Engineer: The target is a CFEM domain-containing protein from the fungal family Sordariaceae, or possibly one domain of it. The site is a helical surface, and the binder is a nanobody.

Target sequence: MKSLLTLLTLAAGLVAAQDLSEIPACAQPCIVDAVSSATTCSLSDYKCWCTAENEPAIVQAGTACVVANCGTDVAVNEVLPAVETFCEEVNAS

Starting nanobody: EVQLVESGGGLVQPGGSLRLSCAASGFSIRYFNMYWVRQAPGKGLEWVSEISAFSSETKYADSVEGRFTISRDNAKNTLYLQMNSLRPEDTAVYYCAKSLLPGGGPDGDEYSRGQGTLVTVSS

Computed backbone of the complex, before any changes:
């Protein structure tokens, strides 16, 4: 009688593919908004976000929001390195 | 730690050439506007050249346009300044610098810079 929970468990495996958890939380809504405004990527398609064309566009579009939400020091010293690492991992898979 | 290390300075005769390098560590130069600035003896800092973060558009001070070329190698994380047709007026300590924010922040400010490399143009 737990087949719905089993399907949710399999979907949870798919939801884990949208995991931005290593990026500071204050920046996460900024990045999602930047993807939507600066690219045609779907919000589940990290390979699309991390292309040579899209990654810079997302960084450029999101920087003002990240600075406002996180402060300059966090934006430059934590958020940007985390985004770079995220895309390195996405592109290596 | 952000670190910028300039090299390639030296003594050169008028009309000569030098190539300056700026090795960056602690950040990826591809995201930032990068600059060369210089300080002649007894003078303030003078902006010399700029390369834009994403477009790689270049700009030069009037005094060096046509003689100097800024470039970067993102894979080596290194900024360059090729200086040709050098004049005694080009004598200065040359610094590389990076913008505070990705894509360049508002004008006016605080940029990280290295310790500089001395260029002396003299007969």
């Amino acid at each position: 009688m737990k087949s719905l929970l089993t399907l949710l468990t399999l979907a949870a495996g798919l939801v884990a593919a949208q995991d931005l958890s290593e990026i500071p939380a204050c920046a996460q809504p900024c990045i999602v908004d930047a993807v939507s405004s600066a690219t045609t990527c779907s919000l589940s398609d990290y390979k699309c976000w991390c292309t040579a064309e899209n990654e810079p566009a997302i960084v450029q579009a999101g920087t003002a929001c990240v600075v406002a939400n996180c402060g300059t020091d966090v934006a430059v010293n934590e958020v940007l390195p985390a985004v770079e690492t995220f895309c390195e991992e996405v592109n290596a898979s | 730690e952000v670190q910028l290390v300039e090299s390639g300075g030296g003594l050169v005769q008028p009309g000569g050439s030098l190539r300056l390098s700026c090795a960056a560590s602690g950040f990826s130069i591809r995201y930032f506007n990068m600059y060369w600035v210089r300080q002649a003896p007894g003078k303030g800092l003078e902006w010399v050249s700029e390369i834009s973060a994403f477009s790689s558009e270049t700009k030069y001070a009037d005094s060096v346009e046509g003689r100097f070329t800024i470039s970067r190698d993102n894979a080596k994380n290194t900024l360059y300044l090729q200086m040709n047709s050098l004049r005694p007026e080009d004598t200065a300590v040359y610094y590389c610098a990076k913008s505070l924010l990705p894509g360049g922040g508002p004008d006016g400010d605080e940029y990280s810079r290295g310790q500089g490399t001395l260029v002396t143009v003299s007969s």

How do they meet?

Analyst: All structures and outcomes here are a model's predictions, so real binding may differ. Numbering is sequential along each chain, with no antibody scheme. The binder's CDR1 loop spans target Glu55, Val59, Leu80 and Glu84, CDR2 lies by target Pro56 and Gln60, and CDR3 reaches target Thr63, Val67 and Thr72.

Engineer: What happens with binder mutations Tyr31 to Val and Phe54 to Leu?

Analyst: Tyr31, in CDR1, hydrogen-bonds to target Glu55 and rests against Val59, Leu80 and Glu84. Phe54, in CDR2, covers target Pro56, Val59 and Gln60. The mutant is less likely to bind, by the model, and has no reliable placement. The smaller side chains may fill this surface less well, though their effects can't be separated.

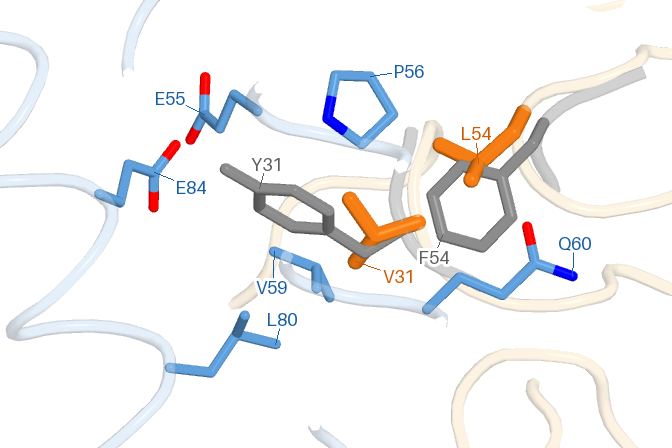
Tyr31 to Val and Phe54 to Leu, overlaid on the earlier pose near target Glu55, Val59 and Leu80, with old side chains gray, new ones orange and target residues blue. The close-ups each come from a single predicted structure, whose polar contacts are dashed; the description keeps to bonds found in a majority of the models.

Engineer: And Ser28 to Lys with Tyr31 to Ile?

Analyst: Ser28, in CDR1, hydrogen-bonds to target Glu84, which the binder's Tyr31 also touches. The modelled interaction gets much weaker, leaving no trustworthy pose. Both mutants so far remove the ring at binder position 31, a plausible shared cause.

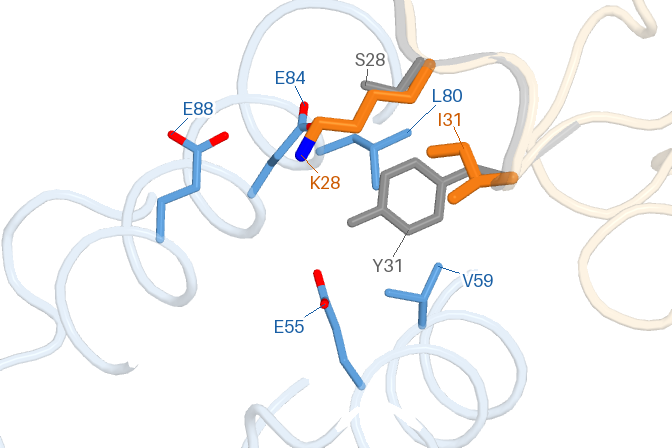
Ser28 to Lys and Tyr31 to Ile, overlaid on the earlier pose near target Glu55, Leu80 and Glu84.

Engineer: What about Phe54 to Asn with Leu101 to Ser?

Analyst: Phe54 lies over the patch around target Pro56, while Leu101, in CDR3, meets target Val67. Predicted binding becomes far less likely. The binder has no clear position, perhaps because two hydrophobic contacts turn polar at once.

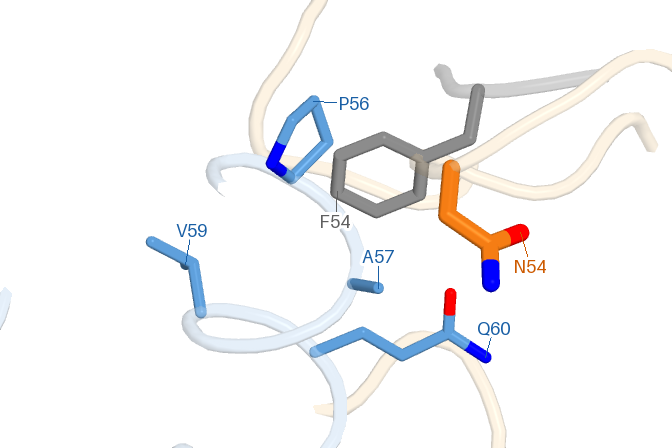
Phe54 to Asn beside target Pro56, Ala57, Val59 and Gln60.

Engineer: Suppose we change Phe54 to Ser and Gly103 to Asp?

Analyst: That removes the same ring, while Gly103, in CDR3, has no stable contact. The modelled interaction gets stronger, and this becomes the parent sequence, the basis for further mutations. Ser54 makes no lasting contact, but Asp103 meets target Thr63. Binder Pro102 gains target Val59, while binder Leu100 loosens from target Thr72. The ring at 54 appears dispensable here, possibly because CDR3 sits better.

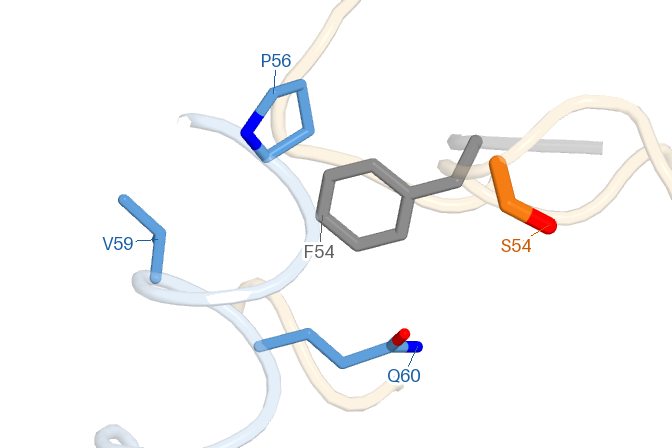
Phe54 to Ser beside target Pro56, Val59 and Gln60.

Engineer: How about Ala53 to Leu with Leu100 to Glu?

Analyst: Ala53, in CDR2, grazes target Gln60, and Leu100 brushes target Thr72 and Val76. By the model, this mutant is less likely to bind than the parent sequence. Leu53 settles against target Pro56 and Gln60, but Glu100 finds no partner. A charge may be a poor match near the target's hydrophobic Val76.

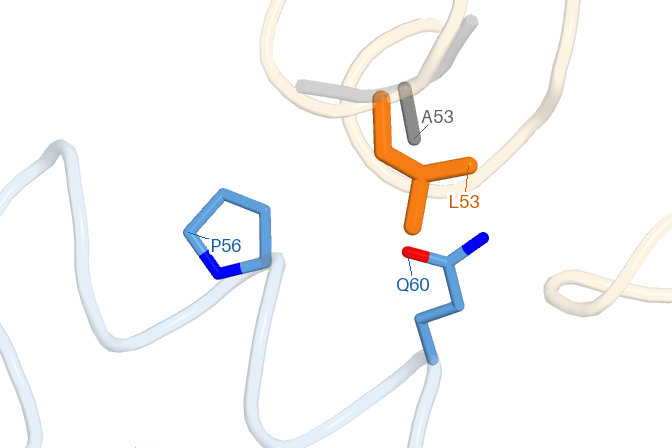
Ala53 to Leu beside target Pro56 and Gln60.

Engineer: What do Ser28 to Lys and Arg30 to Ile do?

Analyst: Ser28 bonds to target Glu84, and Arg30, also in CDR1, forms a salt bridge with target Glu55 and leans on Pro56. The pair weakens the modelled interaction. Lys28 gains a salt bridge to target Glu84, but Ile30 only skims target Pro56. The new charge pair apparently fails to make up for the arginine.

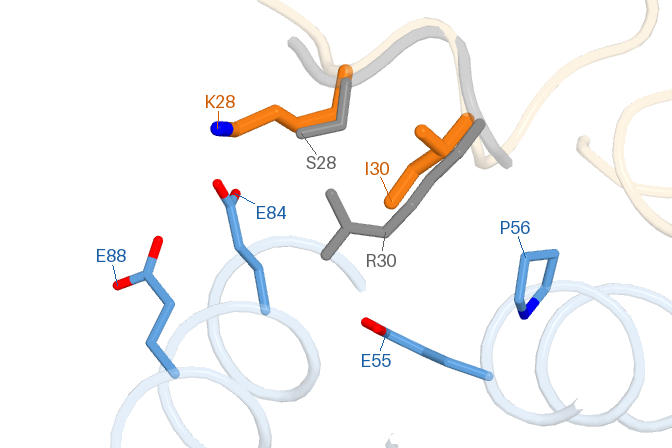
Ser28 to Lys and Arg30 to Ile beside target Glu55, Pro56, Glu84 and Glu88.

Engineer: And Tyr31 to Phe, Ser54 to Phe and Asp109 to Gly together?

Analyst: Tyr31 has its hydrogen bond to target Glu55 and its surrounding packing, whereas Ser54 and CDR3's Asp109 have no consistent contacts. The model makes binding much less likely. With three changes and no dependable pose, the cause is unclear.

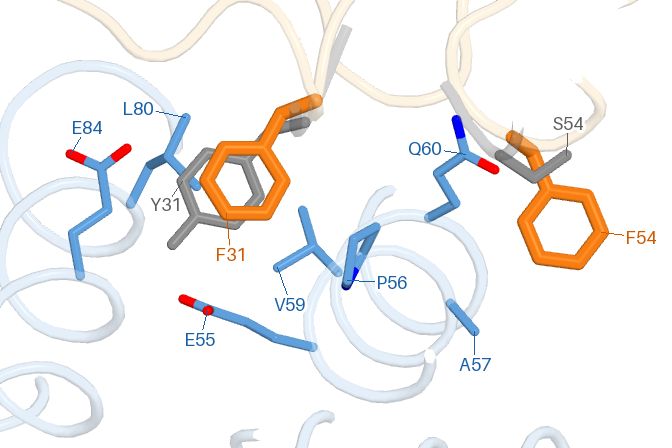
Tyr31 to Phe and Ser54 to Phe near target Glu55, Pro56, Val59 and Leu80.

Engineer: What about Arg30 to His with Tyr31 to Ile?

Analyst: Both old residues engage target Glu55, and the tyrosine also reaches target Val59 and Leu80. The modelled interaction gets weaker. His30 offers target Glu55 a hydrogen bond in place of the salt bridge, and Ile31 touches target Glu55, Pro56 and Glu84 but misses Val59 and Leu80. Binder Phe32 also loses target Leu80, although CDR3 gains contacts there and at target Val76. Isoleucine may lack the ring's reach.

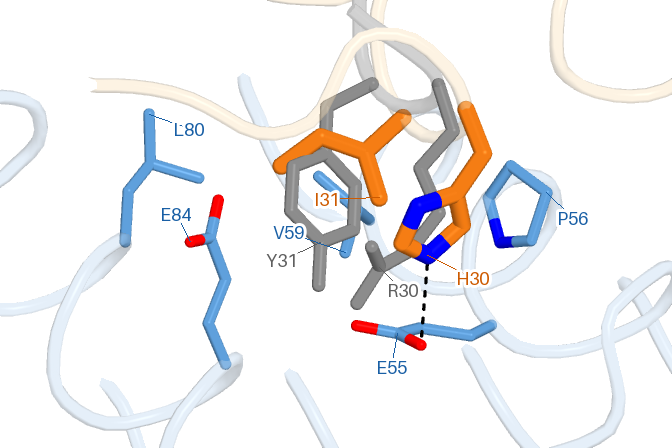
Arg30 to His and Tyr31 to Ile near target Glu55, Pro56, Val59 and Leu80.

Engineer: What does Pro106 to Leu do?

Analyst: Pro106 sits in CDR3 with no regular target contact. This mutant is more likely to bind, by the model, and becomes the parent sequence. Leu106 also stays off the target, but a backbone hydrogen bond appears between binder Tyr31 and target Gln60. Removing proline's constraint may help indirectly.

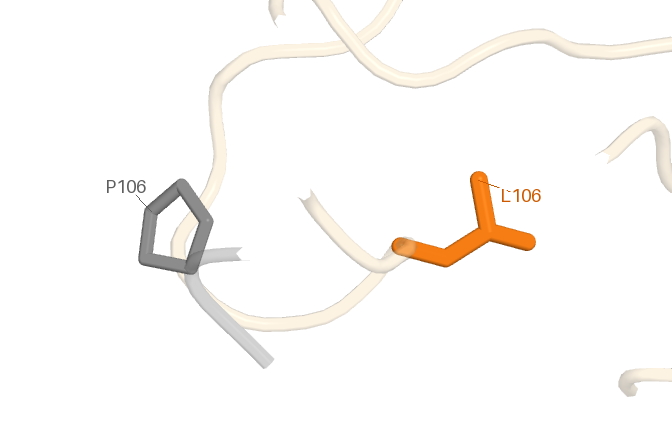
Pro106 to Leu, with the old binder overlaid on the new pose and no target residue close enough to draw.

Engineer: And Ser28 to His with Ala53 to Ser?

Analyst: Ser28 bonds to target Glu84, and Ala53 now rests on target Gln60. Binding becomes less likely in the prediction. His28 keeps the bond, but Ser53 only grazes target Pro56 and Gln60. That looser fit may outweigh new contacts from binder Arg30 to target Pro56 and binder Ser54 to target Ala57.

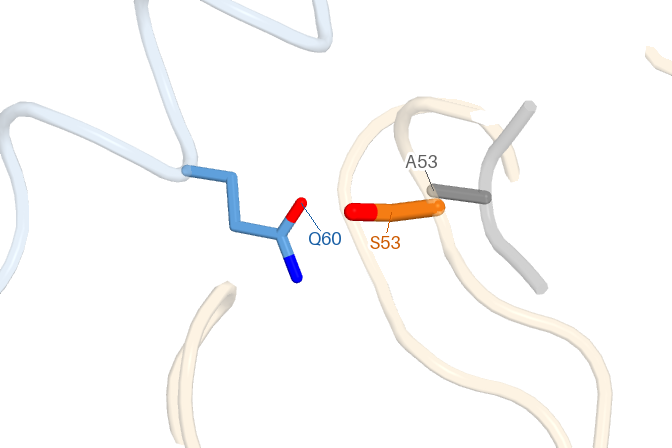
Ala53 to Ser beside target Gln60.

Engineer: How do Ser99 to Thr and Tyr111 to Phe fare?

Analyst: Neither CDR3 residue holds a target contact. The modelled interaction strengthens, so both mutations join the parent sequence. The new side chains don't engage the target either, so contacts don't explain the gain.

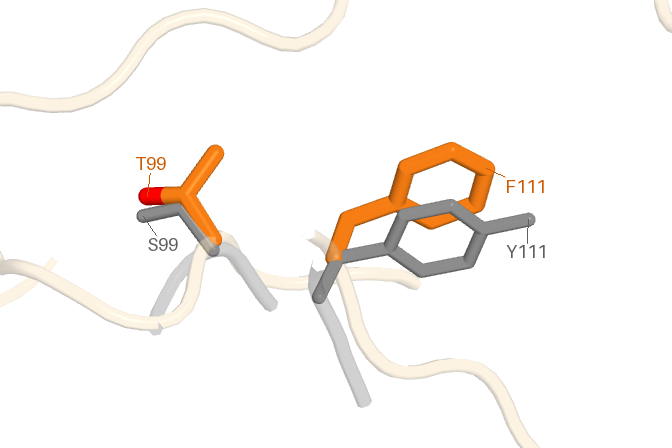
Ser99 to Thr and Tyr111 to Phe, with no target residue near enough to show.

Engineer: What about Ser28 to Thr, Ile29 to Phe and Tyr31 to Phe?

Analyst: Within CDR1, Ser28 bonds to target Glu84, Ile29 has no stable contact, and Tyr31 spans target Glu55, Val59, Leu80 and Glu84. The model finds binding more likely, and all three are carried forward. Thr28 keeps the bond and adds packing against target Glu84, while Phe29 stays off the interface.

Phe31 loses the hydrogen bond to target Glu55 and the contact with Leu80, but keeps the rest. Binder Pro102 picks up target Leu80, and binder Arg30 gives up a salt bridge to target Glu84. The tyrosine hydroxyl seems unnecessary, though no single mutation can take the credit.

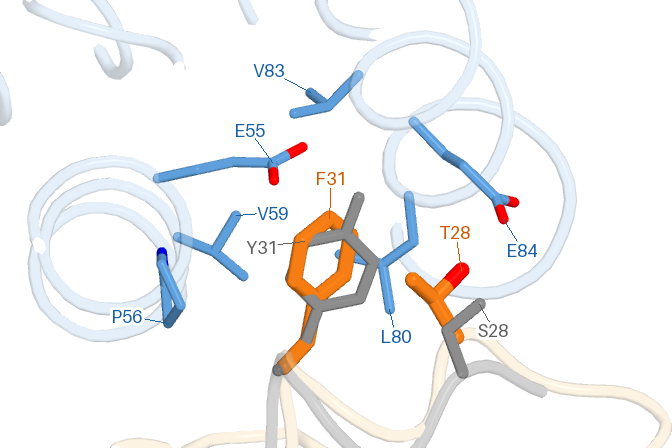
Ser28 to Thr and Tyr31 to Phe near target Glu55, Val59, Val83 and Glu84.

Engineer: And Ser55 to Asp with Glu57 to Ser?

Analyst: Both sit in CDR2 without a settled target partner. The modelled interaction gets stronger, making this the parent sequence. Neither new residue engages the target, but binder Ser54 now nestles against target Ala57 and Gln60. Moving the negative charge may reposition the loop.

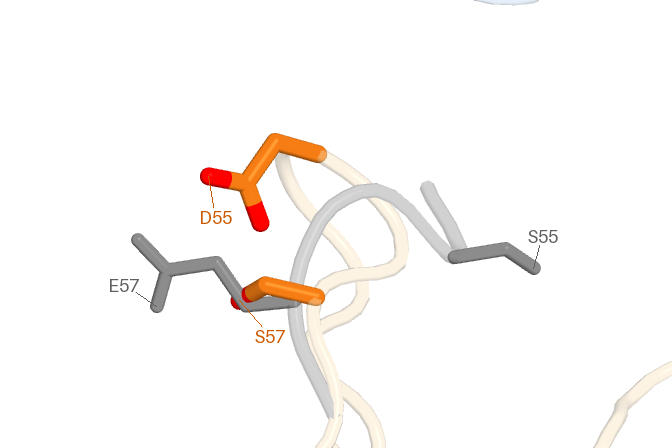
Ser55 to Asp and Glu57 to Ser, with the old binder overlaid on the new pose and no target residue within drawing range.

Engineer: What happens with Thr28 to Ser, Ser54 to Phe and Asp55 to Ser?

Analyst: Thr28 holds target Glu84, Ser54 touches target Ala57 and Gln60, and Asp55 has no partner. Restoring these starting residues makes binding less likely, by the model. Phe54 adds target Pro56, Ser55 skims target Glu53, and binder Arg30 regains target Glu84. However, Ser28 keeps only its hydrogen bond, and binder Ala53 and Leu100 lose their packing against target Gln60 and Val76, respectively. The ring may gain contact at other residues' expense.

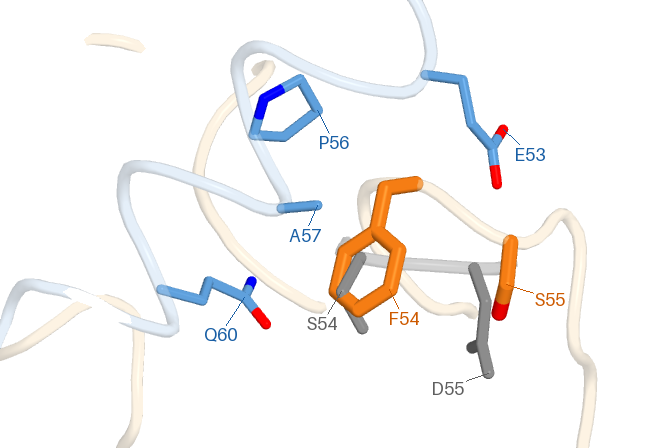
Ser54 to Phe and Asp55 to Ser beside target Glu53, Pro56, Ala57 and Gln60.

Engineer: How about Arg30 to Tyr, Ala53 to Ser and Pro102 to Gly?

Analyst: Arg30 pairs with target Glu55, and Ala53 meets target Gln60. Pro102 lies against target Val59 and Leu80, with a backbone hydrogen bond to Gln60. The modelled interaction weakens sharply, and no convincing pose emerges. Losing both a salt bridge and a rigid hydrophobic contact is a likely reason.

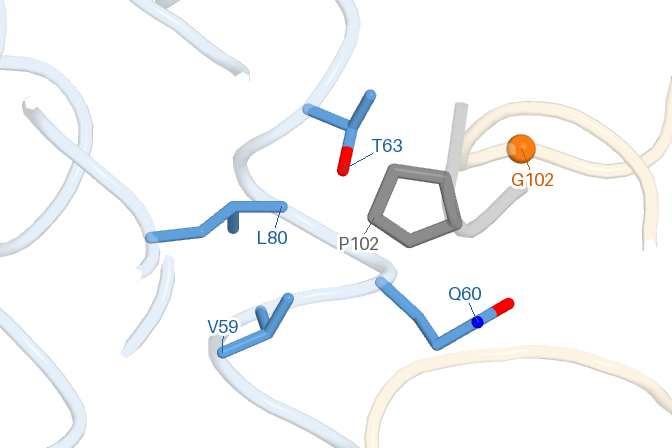
Pro102 to Gly, overlaid on the earlier pose near target Val59, Gln60, Thr63 and Leu80.

Engineer: And Phe32 to Glu with Asp103 to Glu?

Analyst: Phe32, in CDR1, rests on target Leu80, and Asp103 on target Thr63. This mutant is far less likely to bind, by the model, and its placement is uncertain. A carboxylate against leucine is probably costly, though the longer acid at 103 could contribute.

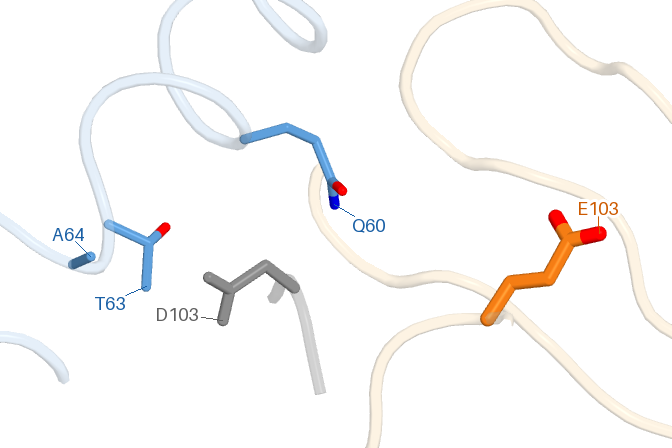
Asp103 to Glu, overlaid on the earlier pose near target Gln60, Thr63 and Ala64.

Engineer: What do Asn33 to Leu and Leu100 to Ser do?

Analyst: Asn33, in CDR1, lightly touches target Gln60, and Leu100 sits against target Val76. The modelled interaction gets much weaker. Leu33 and Ser100 only brush those partners. Binder Thr28 loses packing against target Glu84, and binder Phe31 and Ser54 let go of target Gln60, although binder Arg30 and Ala53 gain contacts. Losing the leucine's hydrophobic contact, or altering position 33, may shift the loops.

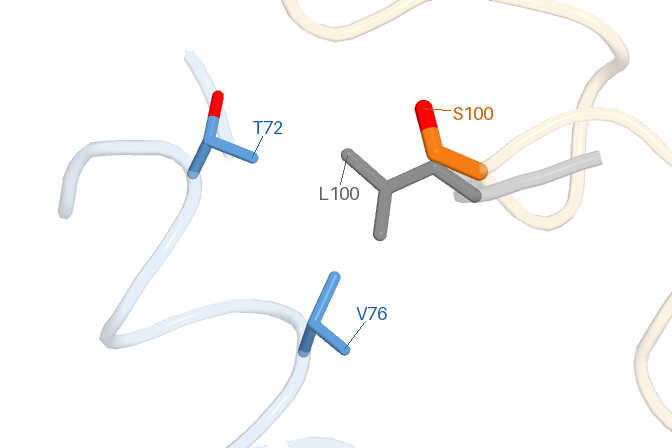
Leu100 to Ser beside target Thr72 and Val76.

Engineer: What about Phe32 to Glu with Asn33 to Asp?

Analyst: Phe32 covers target Leu80, and Asn33 just reaches target Gln60. Predicted binding becomes much less likely, with no reliable pose. Both mutants carrying Glu32 fare badly, suggesting that an acid suits neither the leucine nor the target's nearby glutamates.

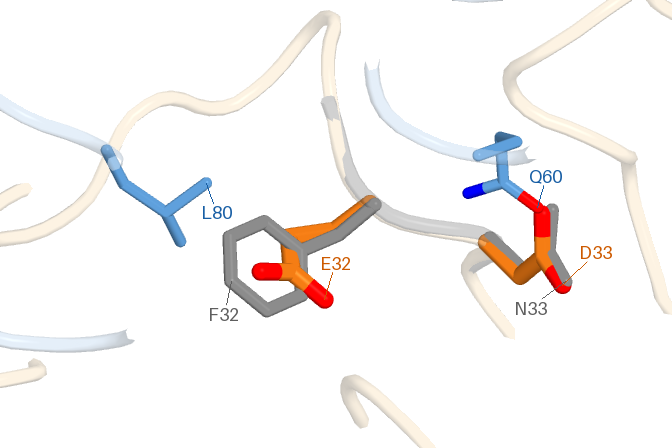
Phe32 to Glu and Asn33 to Asp, overlaid on the earlier pose near target Gln60 and Leu80.

Engineer: Which design comes out best overall?

Analyst: The current parent sequence, which the model makes far more likely to bind than the start. Its mutations give it Thr28, Phe29, Phe31, Ser54, Asp55, Ser57, Thr99, Asp103, Leu106 and Phe111, and its interface is predicted with confidence.

Final nanobody: EVQLVESGGGLVQPGGSLRLSCAASGFTFRFFNMYWVRQAPGKGLEWVSEISASDSSTKYADSVEGRFTISRDNAKNTLYLQMNSLRPEDTAVYYCAKTLLPDGGLDGDEFSRGQGTLVTVSS

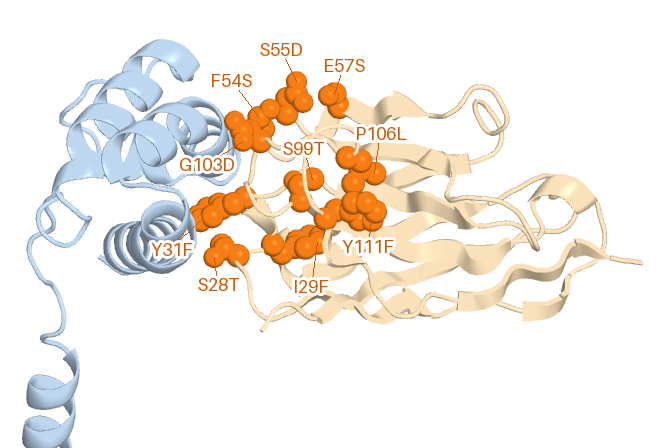
The whole final complex, with the target pale blue, the binder pale orange and side chains that differ from the start as orange spheres.

Engineer: So what does this target want from a binder?

Analyst: The predictions favor a hydrophobic center with polar partners at its edges. Binder Phe31, Phe32 and Pro102 together cover target Val59, Leu80 and Val83, while binder Leu100 and Leu101 extend the cover to target Val76 and Val67. At the edges, binder Arg30 pairs with target Glu55, binder Thr28 hydrogen-bonds to target Glu84, and binder Asp103 rests on target Thr63. Target Gln60 takes backbone hydrogen bonds from binder Phe31 and Pro102, with the binder's small Ala53 and Ser54 alongside. Changes at loop positions off the interface can also help.

The predictions disfavor aliphatic replacements for the ring at binder position 31, acids at 32, polar residues at 100 or 101, bulk at 53 or 54, and losing Arg30 or Pro102. Most of these changes come in combinations, so each single-position preference remains an inference.